Target, cytochrome b-c1 complex subunit 7 of Dermatophagoides pteronyssinus: MVHLTKTLRFINNPGFRKFYYGLQGYNKYGLYYDDFYDYTDPAHLEAVRRLPPDLYDQHTYRVIRASQLEITKQFLPKEQWPSYEEDMDKGRFLTPYLDEVMKEKKEKEEWVNFLSKD

Starting design, a 64-residue minibinder: SNEEIKSILEAELERLRIAIFGAVDRAMEADSDEDDERIFKFLLRSIAAYLKVEKEKEEVERNQ

Predicted structure:
Amino acid sequence: MVHLTKTLRFINNPGFRKFYYGLQGYNKYGLYYDDFYDYTDPAHLEAVRRLPPDLYDQHTYRVIRASQLEITKQFLPKEQWPSYEEDMDKGRFLTPYLDEVMKEKKEKEEWVNFLSKD
Amino acid sequence: SNEEIKSILEAELERLRIAIFGAVDRAMEADSDEDDERIFKFLLRSIAAYLKVEKEKEEVERNQ
Repeated sequence: MVHLTKTLRFINNPGFRKFYYGLQGYNKYGLYYDDFYDYTDPAHLEAVRRLPPDLYDQHTYRVIRASQLEITKQFLPKEQWPSYEEDMDKGRFLTPYLDEVMKEKKEKEEWVNFLSKD
Repeated sequence: SNEEIKSILEAELERLRIAIFGAVDRAMEADSDEDDERIFKFLLRSIAAYLKVEKEKEEVERNQ
């Protein structure tokens, strides 16, 4: 199970990642990478809770727009599709907050481990 | 009605297709066994949801 995802790390290179981005096609609905965050993971949920209101509102708008497009079986006009480069930048809007949450989790774990060693 | 319900279910299938392919994309970036396990669970959950929605769509089509 875990070995499947470890195997996939071998193909983690910029050329293949850009190709795979094109295959997924979520940018045709105006969605970003982080619009698909894992809502079942407590760390991701906390990161979302920390989003500035305007980033959260923009996320909500993109999801609602994409839902309407998906229901009507339409795409955005091509000139409005986010590029791979835009997705790697603006599309990773959750990353700073998730990094912060994970740093705090690590610091708490180190403190707990320090106490239990003695 | 049935056409509206069918359209909503088809949109959900498209969203789930993207989630399934997206889990593979996220696995390419995974750098810990904890992340690998979390991503794999998300993938299985998404596939299960896809199959459930597909079954619901078949029932709607059967009742038309």

The binder's first helix lay along a target surface rich in aromatic residues (Y20, Y26, Y29, Y33 and F36). Target E70, I71 and K73 flanked it at one end, and target L8, F16 and R17 at the other. The second helix reached the target's N-terminus and an acidic loop carrying D38, T40 and D41. Every structure and outcome described here was computed, and none was measured in an assay.

## Design 1: S7Y + D25E + D36L

Binder S7 grazed target I71. Binder D25 paired with target R17 and touched Y20 and Q24, while binder D36 engaged target V2, T5 and R9. The binder bearing these replacements was predicted to bind far worse than the starting design and could not be placed reliably. Lengthening one carboxylate side chain and removing another may have disturbed their salt bridges.

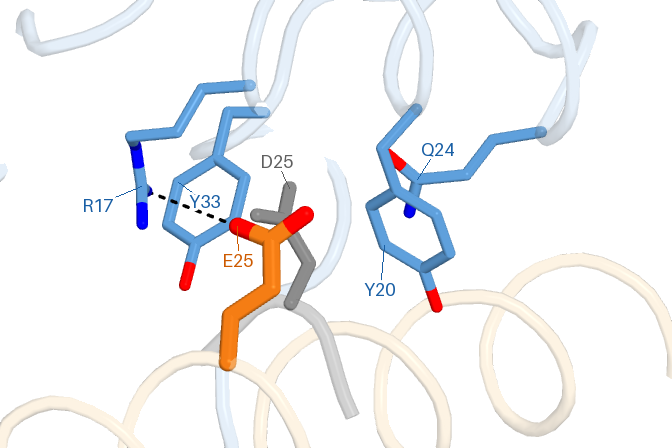
D25E beside target R17, Y20, Q24 and Y33, with the old side chain gray, the new one orange and target residues blue. Each close-up shows one of several predicted models, with close polar atoms joined by dashes; the text goes by what most predictions agree on, which may be fewer bonds.

## Design 2: F21Y + M28Q

Binder F21 rested against target Q24, and binder M28 sat among target L8, I11, N12, F16, R17 and Y20. With both replaced, binding was expected to be much poorer. No dependable arrangement of the complex emerged. A polar amide plausibly suited the largely nonpolar surroundings of position 28 badly, although the added hydroxyl at 21 could also have contributed.

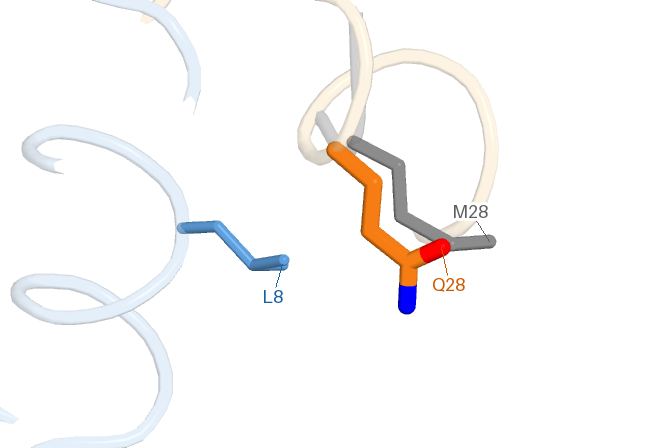
M28Q near target L8, with the old binder laid onto the new pose.

## Design 3: F21L + A27L + M28F

The same two positions changed along with binder A27, which lay against target T5 and L8. This variant lost predicted affinity. Binder L21 and F28 kept their predecessors' partners, but L27 retained only target L8, and binder D33 lost its salt bridge to target K6. Extra bulk at 27 may have shifted the fit against the target's N-terminal region.

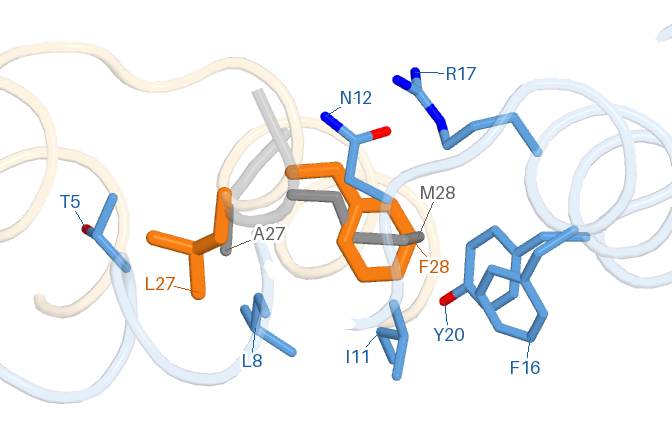
M28F and A27L among target T5, L8, I11, N12, F16, R17 and Y20.

## Design 4: S7A + M28F + F42W

Binder M28 occupied the pocket between target L8 and Y20, while binder S7 and F42 only brushed target I71 and D38, respectively. Compared with the starting design, this binder showed a computed gain in affinity, and it became the best design so far.

Binder F28 preserved the pocket contacts, and A7 remained peripheral. Binder W42 lay against target Y37 and D38, and binder R45 gained a salt bridge to that aspartate. The broader indole surface offered a likely explanation, though none of the three replacements was tested alone.

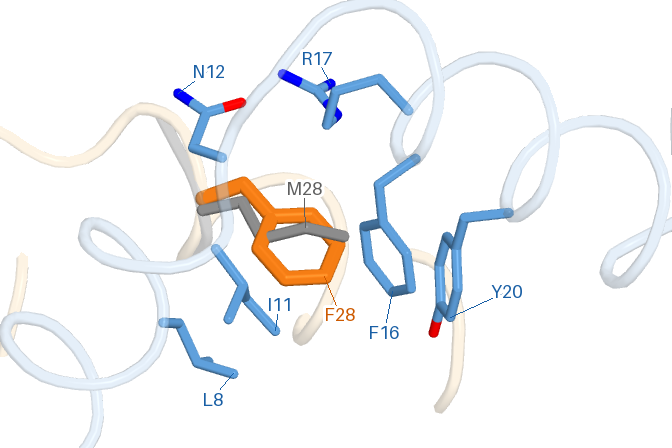
M28F among target L8, I11, N12, F16, R17 and Y20.

## Design 5: E14W + A30D + D31I

Binder E14 hydrogen-bonded to target Y29. In the binder's connecting loop, the A30 backbone bonded to target R9, which binder D31 grazed. Given these replacements, the variant was expected to fall far short of the best design so far. Its position on the target was uncertain. Tryptophan could not accept the hydrogen bond as glutamate had, and the altered loop may have added to the cost.

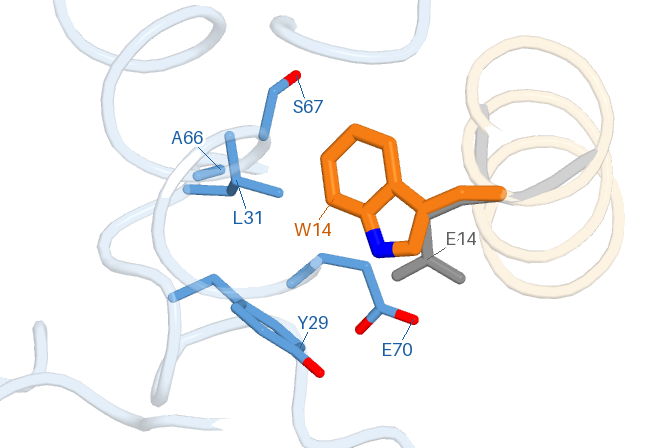
E14W near target Y29, L31, A66, S67 and E70, with the old binder laid onto the new pose.

## Design 6: A7L + A30L + F40I

Binder A7 skimmed target I71, the binder's A30 backbone bonded to target R9, and binder F40 touched target M1. The new binder was predicted to hold about as well as the best design so far and was not kept. Binder L7 and L30 made only glancing contacts, and I40 met target V2. The backbone bond and two salt bridges, from binder E34 and D36, disappeared, suggesting that these outlying links were dispensable or offset by new contacts nearby.

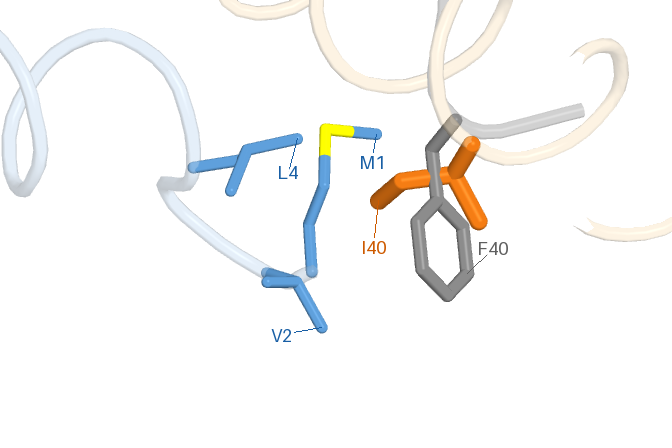
F40I beside target M1, V2 and L4.

## Design 7: E10D + W42I

Binder E10 paired with target K73, and binder W42 covered target Y37 and D38. With both replaced, binding was expected to be comparable, and neither replacement was carried forward. The shorter D10 still reached target K73, while binder I42 touched only target D38. Tryptophan was therefore apparently not essential here, though other small adjustments may have compensated.

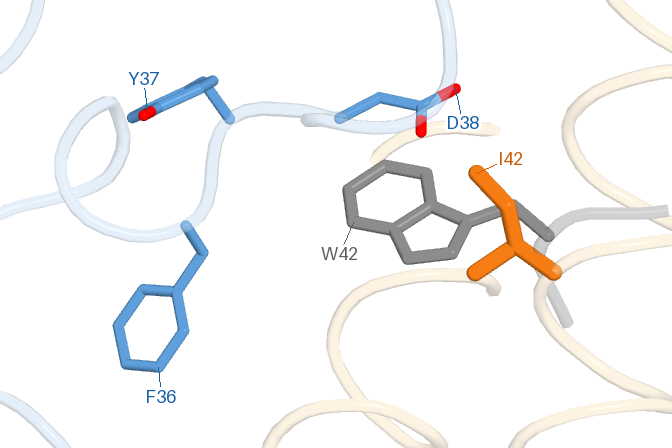
W42I beside target F36, Y37 and D38.

## Design 8: A11R + D25P + D36R

Binder A11 fitted against target E70 and I71, while binder D25 and D36 paired with target R17 and R9, respectively. The variant suffered a large loss of predicted affinity, and no trustworthy complex was obtained. Proline probably distorted the helix as well as removing a charge pair. The arginines may have crowded position 11 and repelled target R9.

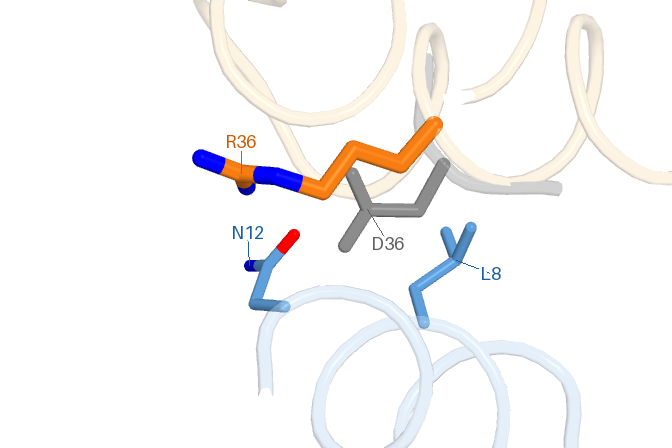
D36R near target L8 and N12, with the old binder laid onto the new pose.

## Design 9: F21L + G22V

Binder F21 lay against target Y20 and Q24, whereas binder G22 scarcely reached Q24. Relative to the best design so far, this binder showed a modelled gain in affinity, and both replacements were carried forward.

Binder L21 kept the phenylalanine's contacts, and V22 now met target Y26 and F36. Valine probably filled space that glycine had left empty beside these rings, burying nonpolar surface, although leucine's share could not be separated.

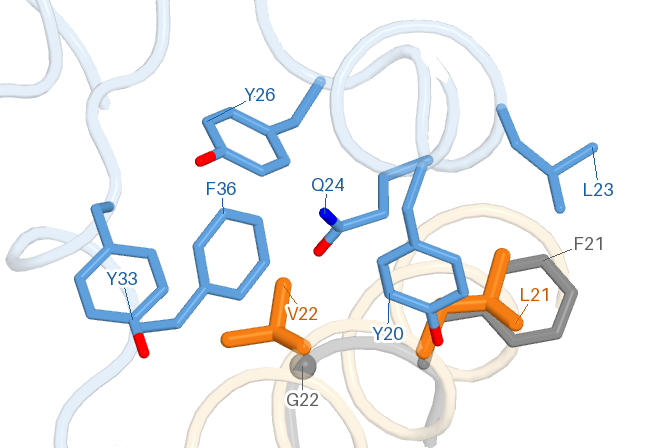
F21L and G22V among target Y20, L23, Q24, Y26, Y33 and F36.

## Design 10: R15V + R26Y + E29L

Binder R15 bonded to target S67 and E70. Binder R26 engaged target D34 and the backbone of Y33 and F36, and binder E29 paired with target R17 and R92. The variant was expected to bind far more weakly than the best design so far, and it had no well-defined placement. Removing three charged side chains together probably stripped away much of the polar network that aligned the helix.

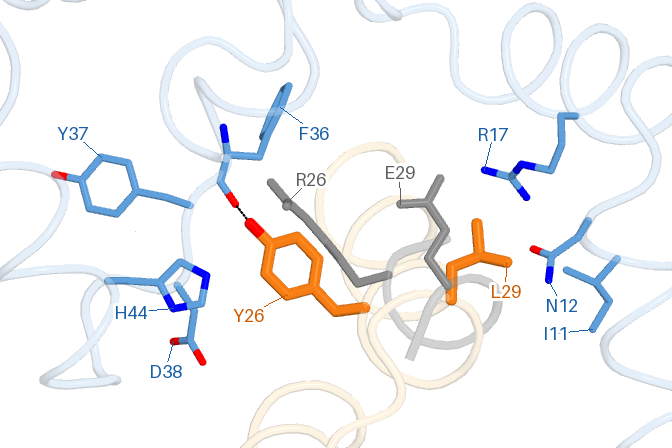
R26Y and E29L with target I11, N12, R17, F36, Y37, D38 and H44.

## Design 11: V22G + R45K

Binder V22 contacted target Y26 and F36, and binder R45 bonded to target D38 and T40. The binder bearing these replacements was predicted to bind less well than the best design so far. Lysine preserved both polar links, whereas glycine traded the aromatic contacts for a backbone hydrogen bond to target Q24. The missing valine thus seemed the likelier cause.

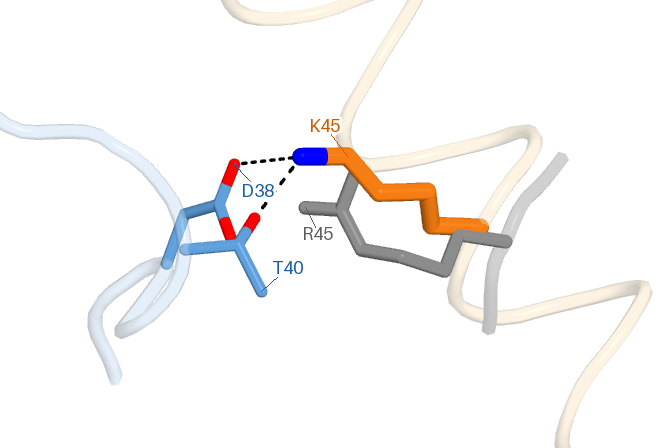
R45K beside target D38 and T40.

## Design 12: I5V + A19Q + D36F

Binder A19 lightly touched target F36, while binder I5 and, by this stage, D36 had no persistent partners. With these replacements, binding was expected to be slightly better, and this became the best design so far. Binder Q19 settled against target F36, the new binder phenylalanine grazed target L8, and V5 stayed out of contact. Modest extra coverage of the target may have accounted for the small gain.

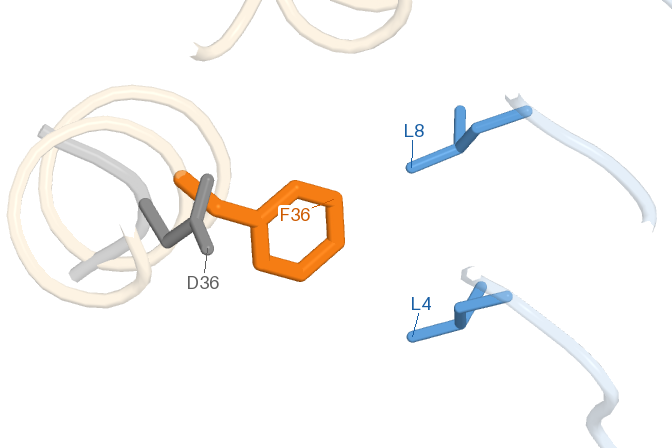
D36F near target L4 and L8.

## Design 13: N2D + L9F

Binder N2 and L9, early in the first helix, made no lasting contact with the target. The variant roughly kept its predicted affinity and was not adopted. Neither new side chain engaged the target, consistent with these positions lying outside the interface.

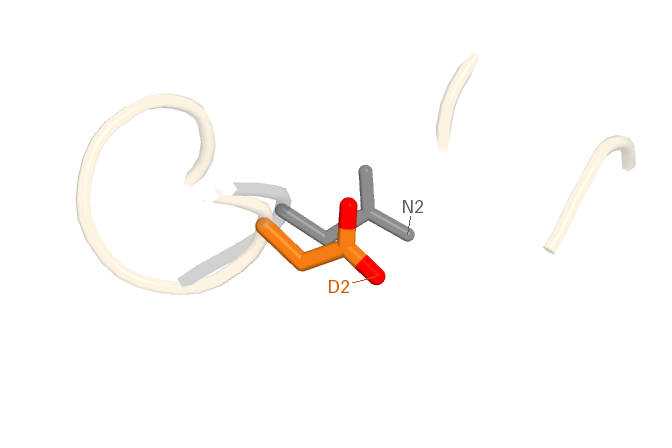
N2D, with no target residue close enough to be drawn.

## Design 14: R17Q + R26Y

Binder R17 only brushed target Q24, while binder R26 lay on target Y33 and bonded to the backbone of Y33 and F36. Against the best design so far, this binder showed a computed loss of affinity. Binder Q17 had no stable partner, and binder Y26 still engaged target Y33 and F36. Losing a flexible cation near target D34 may have mattered, but the contacts did not clearly explain the result.

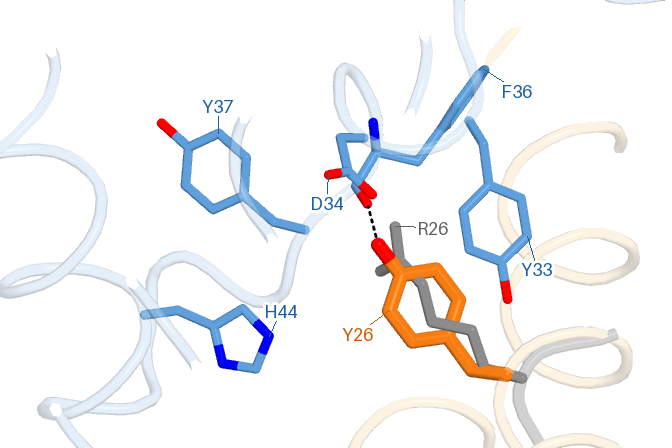
R26Y beside target Y33, D34, F36, Y37 and H44.

## Design 15: I18Y + V24Y + D25M

Binder I18 nestled among target Y26, Y29 and F36, binder V24 touched target Y20, and binder D25 bonded to target R17 and Q24. The variant was expected to fall short of the best design so far. Binder Y18 reached more residues, but Y24 hardly met target Y20, and M25 replaced polar bonds with simple packing. The wider contact apparently did not repay the lost salt bridge and close fit.

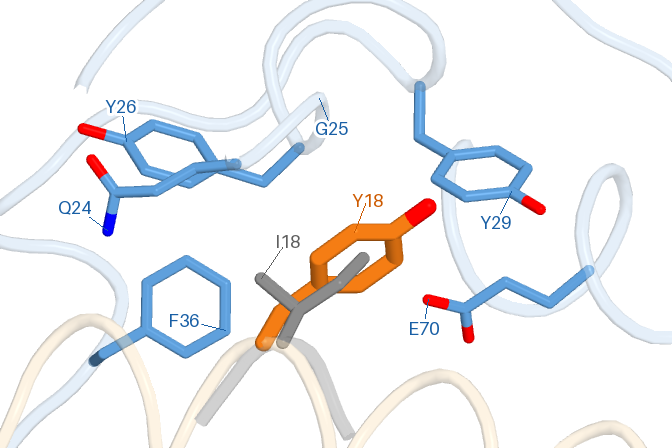
I18Y among target Q24, G25, Y26, Y29, F36 and E70.

## Design 16: L21W + D25N + E29D

Binder L21 rested on target Y20 and Q24, and binder D25 and E29 both paired with target R17. The resulting binder was predicted to hold more weakly than the best design so far. Binder D29 kept its salt bridge, but neutral N25 could only hydrogen-bond to the arginine, and W21 lost target Q24. Weaker charge pairing, an awkward indole or both could have been responsible.

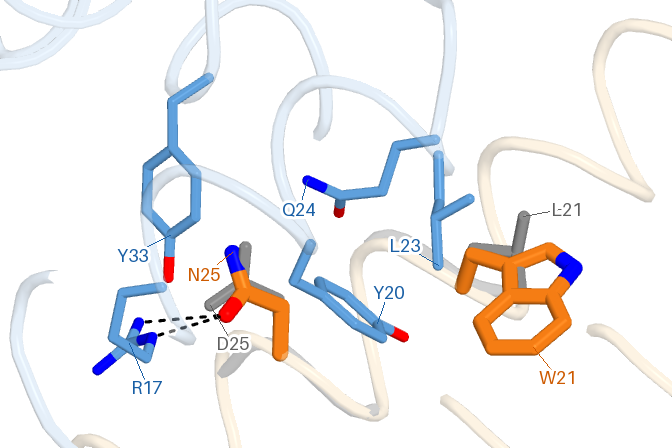
D25N and L21W beside target R17, Y20, L23, Q24 and Y33.

## Design 17: V22F + A27L + R45Y

Binder V22 fitted among target Y26, Y33 and F36, binder A27 grazed target L8, and binder R45 held target D38 and T40. With these replaced, binding was expected to be much poorer. Binder F22 reached the same rings and L27 remained marginal, but Y45 lost the acidic loop, and binder A11 lost its packing against target E70 and I71. The missing charge pair and a helix displaced by added bulk were both plausible causes.

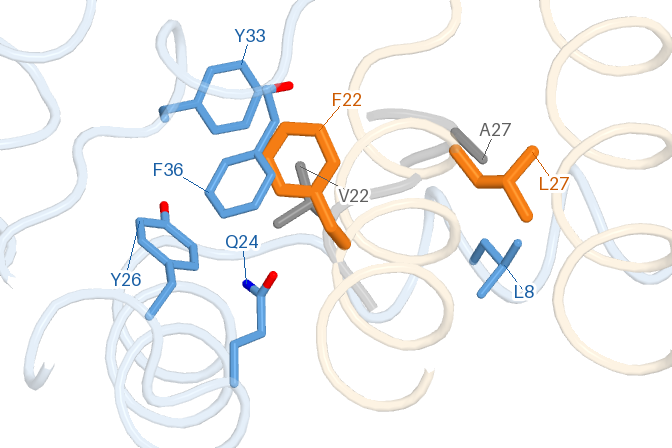
V22F and A27L with target L8, Q24, Y26, Y33 and F36.

## Design 18: A11K + V24F + W42N

Binder A11 abutted target E70 and I71, binder V24 met target Y20, and binder W42 spanned target F36, Y37 and D38. Predicted affinity dropped sharply in this variant. Binder F24 touched target L8 and Y20, and N42 hydrogen-bonded to target D38 and T40. Binder K11 made little contact, however, and neighbouring E10 and E14 lost target K73 and Y29. Lysine may have pried this end away, compounding the loss of the indole's packing.

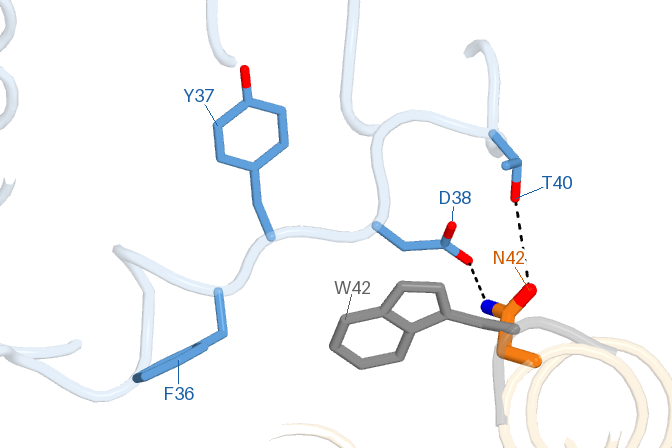
W42N beside target F36, Y37, D38 and T40.

## Design 19: L21Y + R38V + W42I

Binder L21 contacted target Y20 and Q24, binder R38 paired with target D41, and binder W42 covered target F36 to D38. Compared with the best design so far, this binder showed a large modelled loss of affinity. Binder Y21 shifted its packing toward target L23, V38 had no partner, and I42 kept only target D38. Binder R45 also lost both polar links. Since W42I had been tolerated in design 7, the wider release of the acidic loop or the tyrosine at 21 seemed the likelier cause.

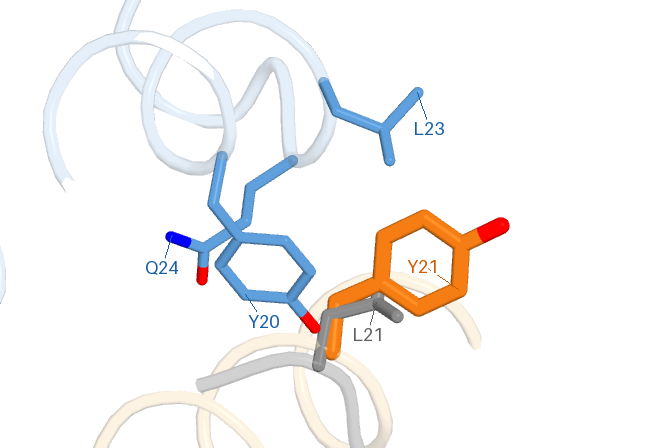
L21Y beside target Y20, L23 and Q24.

## What the predictions favored

Design 12 was the best overall, with a confidently modelled interface and far better predicted binding than the start. It carried I5V + S7A + A19Q + F21L + G22V + M28F + D36F + F42W.

Final sequence: SNEEVKAILEAELERLRIQILVAVDRAFEADSDEDFERIFKWLLRSIAAYLKVEKEKEEVERNQ

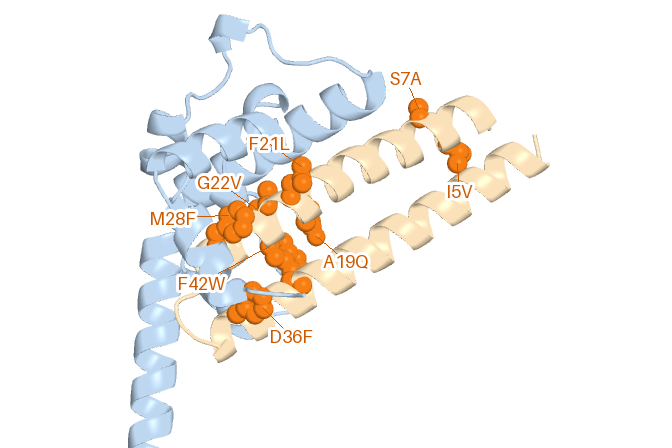
The whole final complex, with the target pale blue, the binder pale orange and side chains that differ from the start as orange spheres.

Because replacements always came in groups, the preferences at single positions remained inferences. The predictions favored compact nonpolar side chains along the first helix. Binder I18 and V22 fitted the target's aromatic patch around Y26 and F36, binder L21 and V24 met target Y20, and small A11 lay against target E70 and I71. A larger hydrophobe, binder F28, suited the pocket by target L8 and F16.

Around this core, the favored binder supplied complementary polar groups: acidic D25 and E29 for target R17, an acid at 10 for target K73, E14 for target Y29, R15 for target S67 and E70, and R26 for the backbone of target Y33 and F36. On the second helix, R38 and R45 matched the target's acidic loop, with W42 packed alongside, although isoleucine was tolerated there once.

The predictions disfavored designs that replaced binder D25, put long cations at 11, leucine at 27, tyrosine or tryptophan at 21, or a polar residue at 28, or removed the positive charges facing the acidic loop. At 22, valine fared better than designs with either glycine or phenylalanine. Overall, they favored filling gaps with side chains of fitting size while preserving the central charge pairs.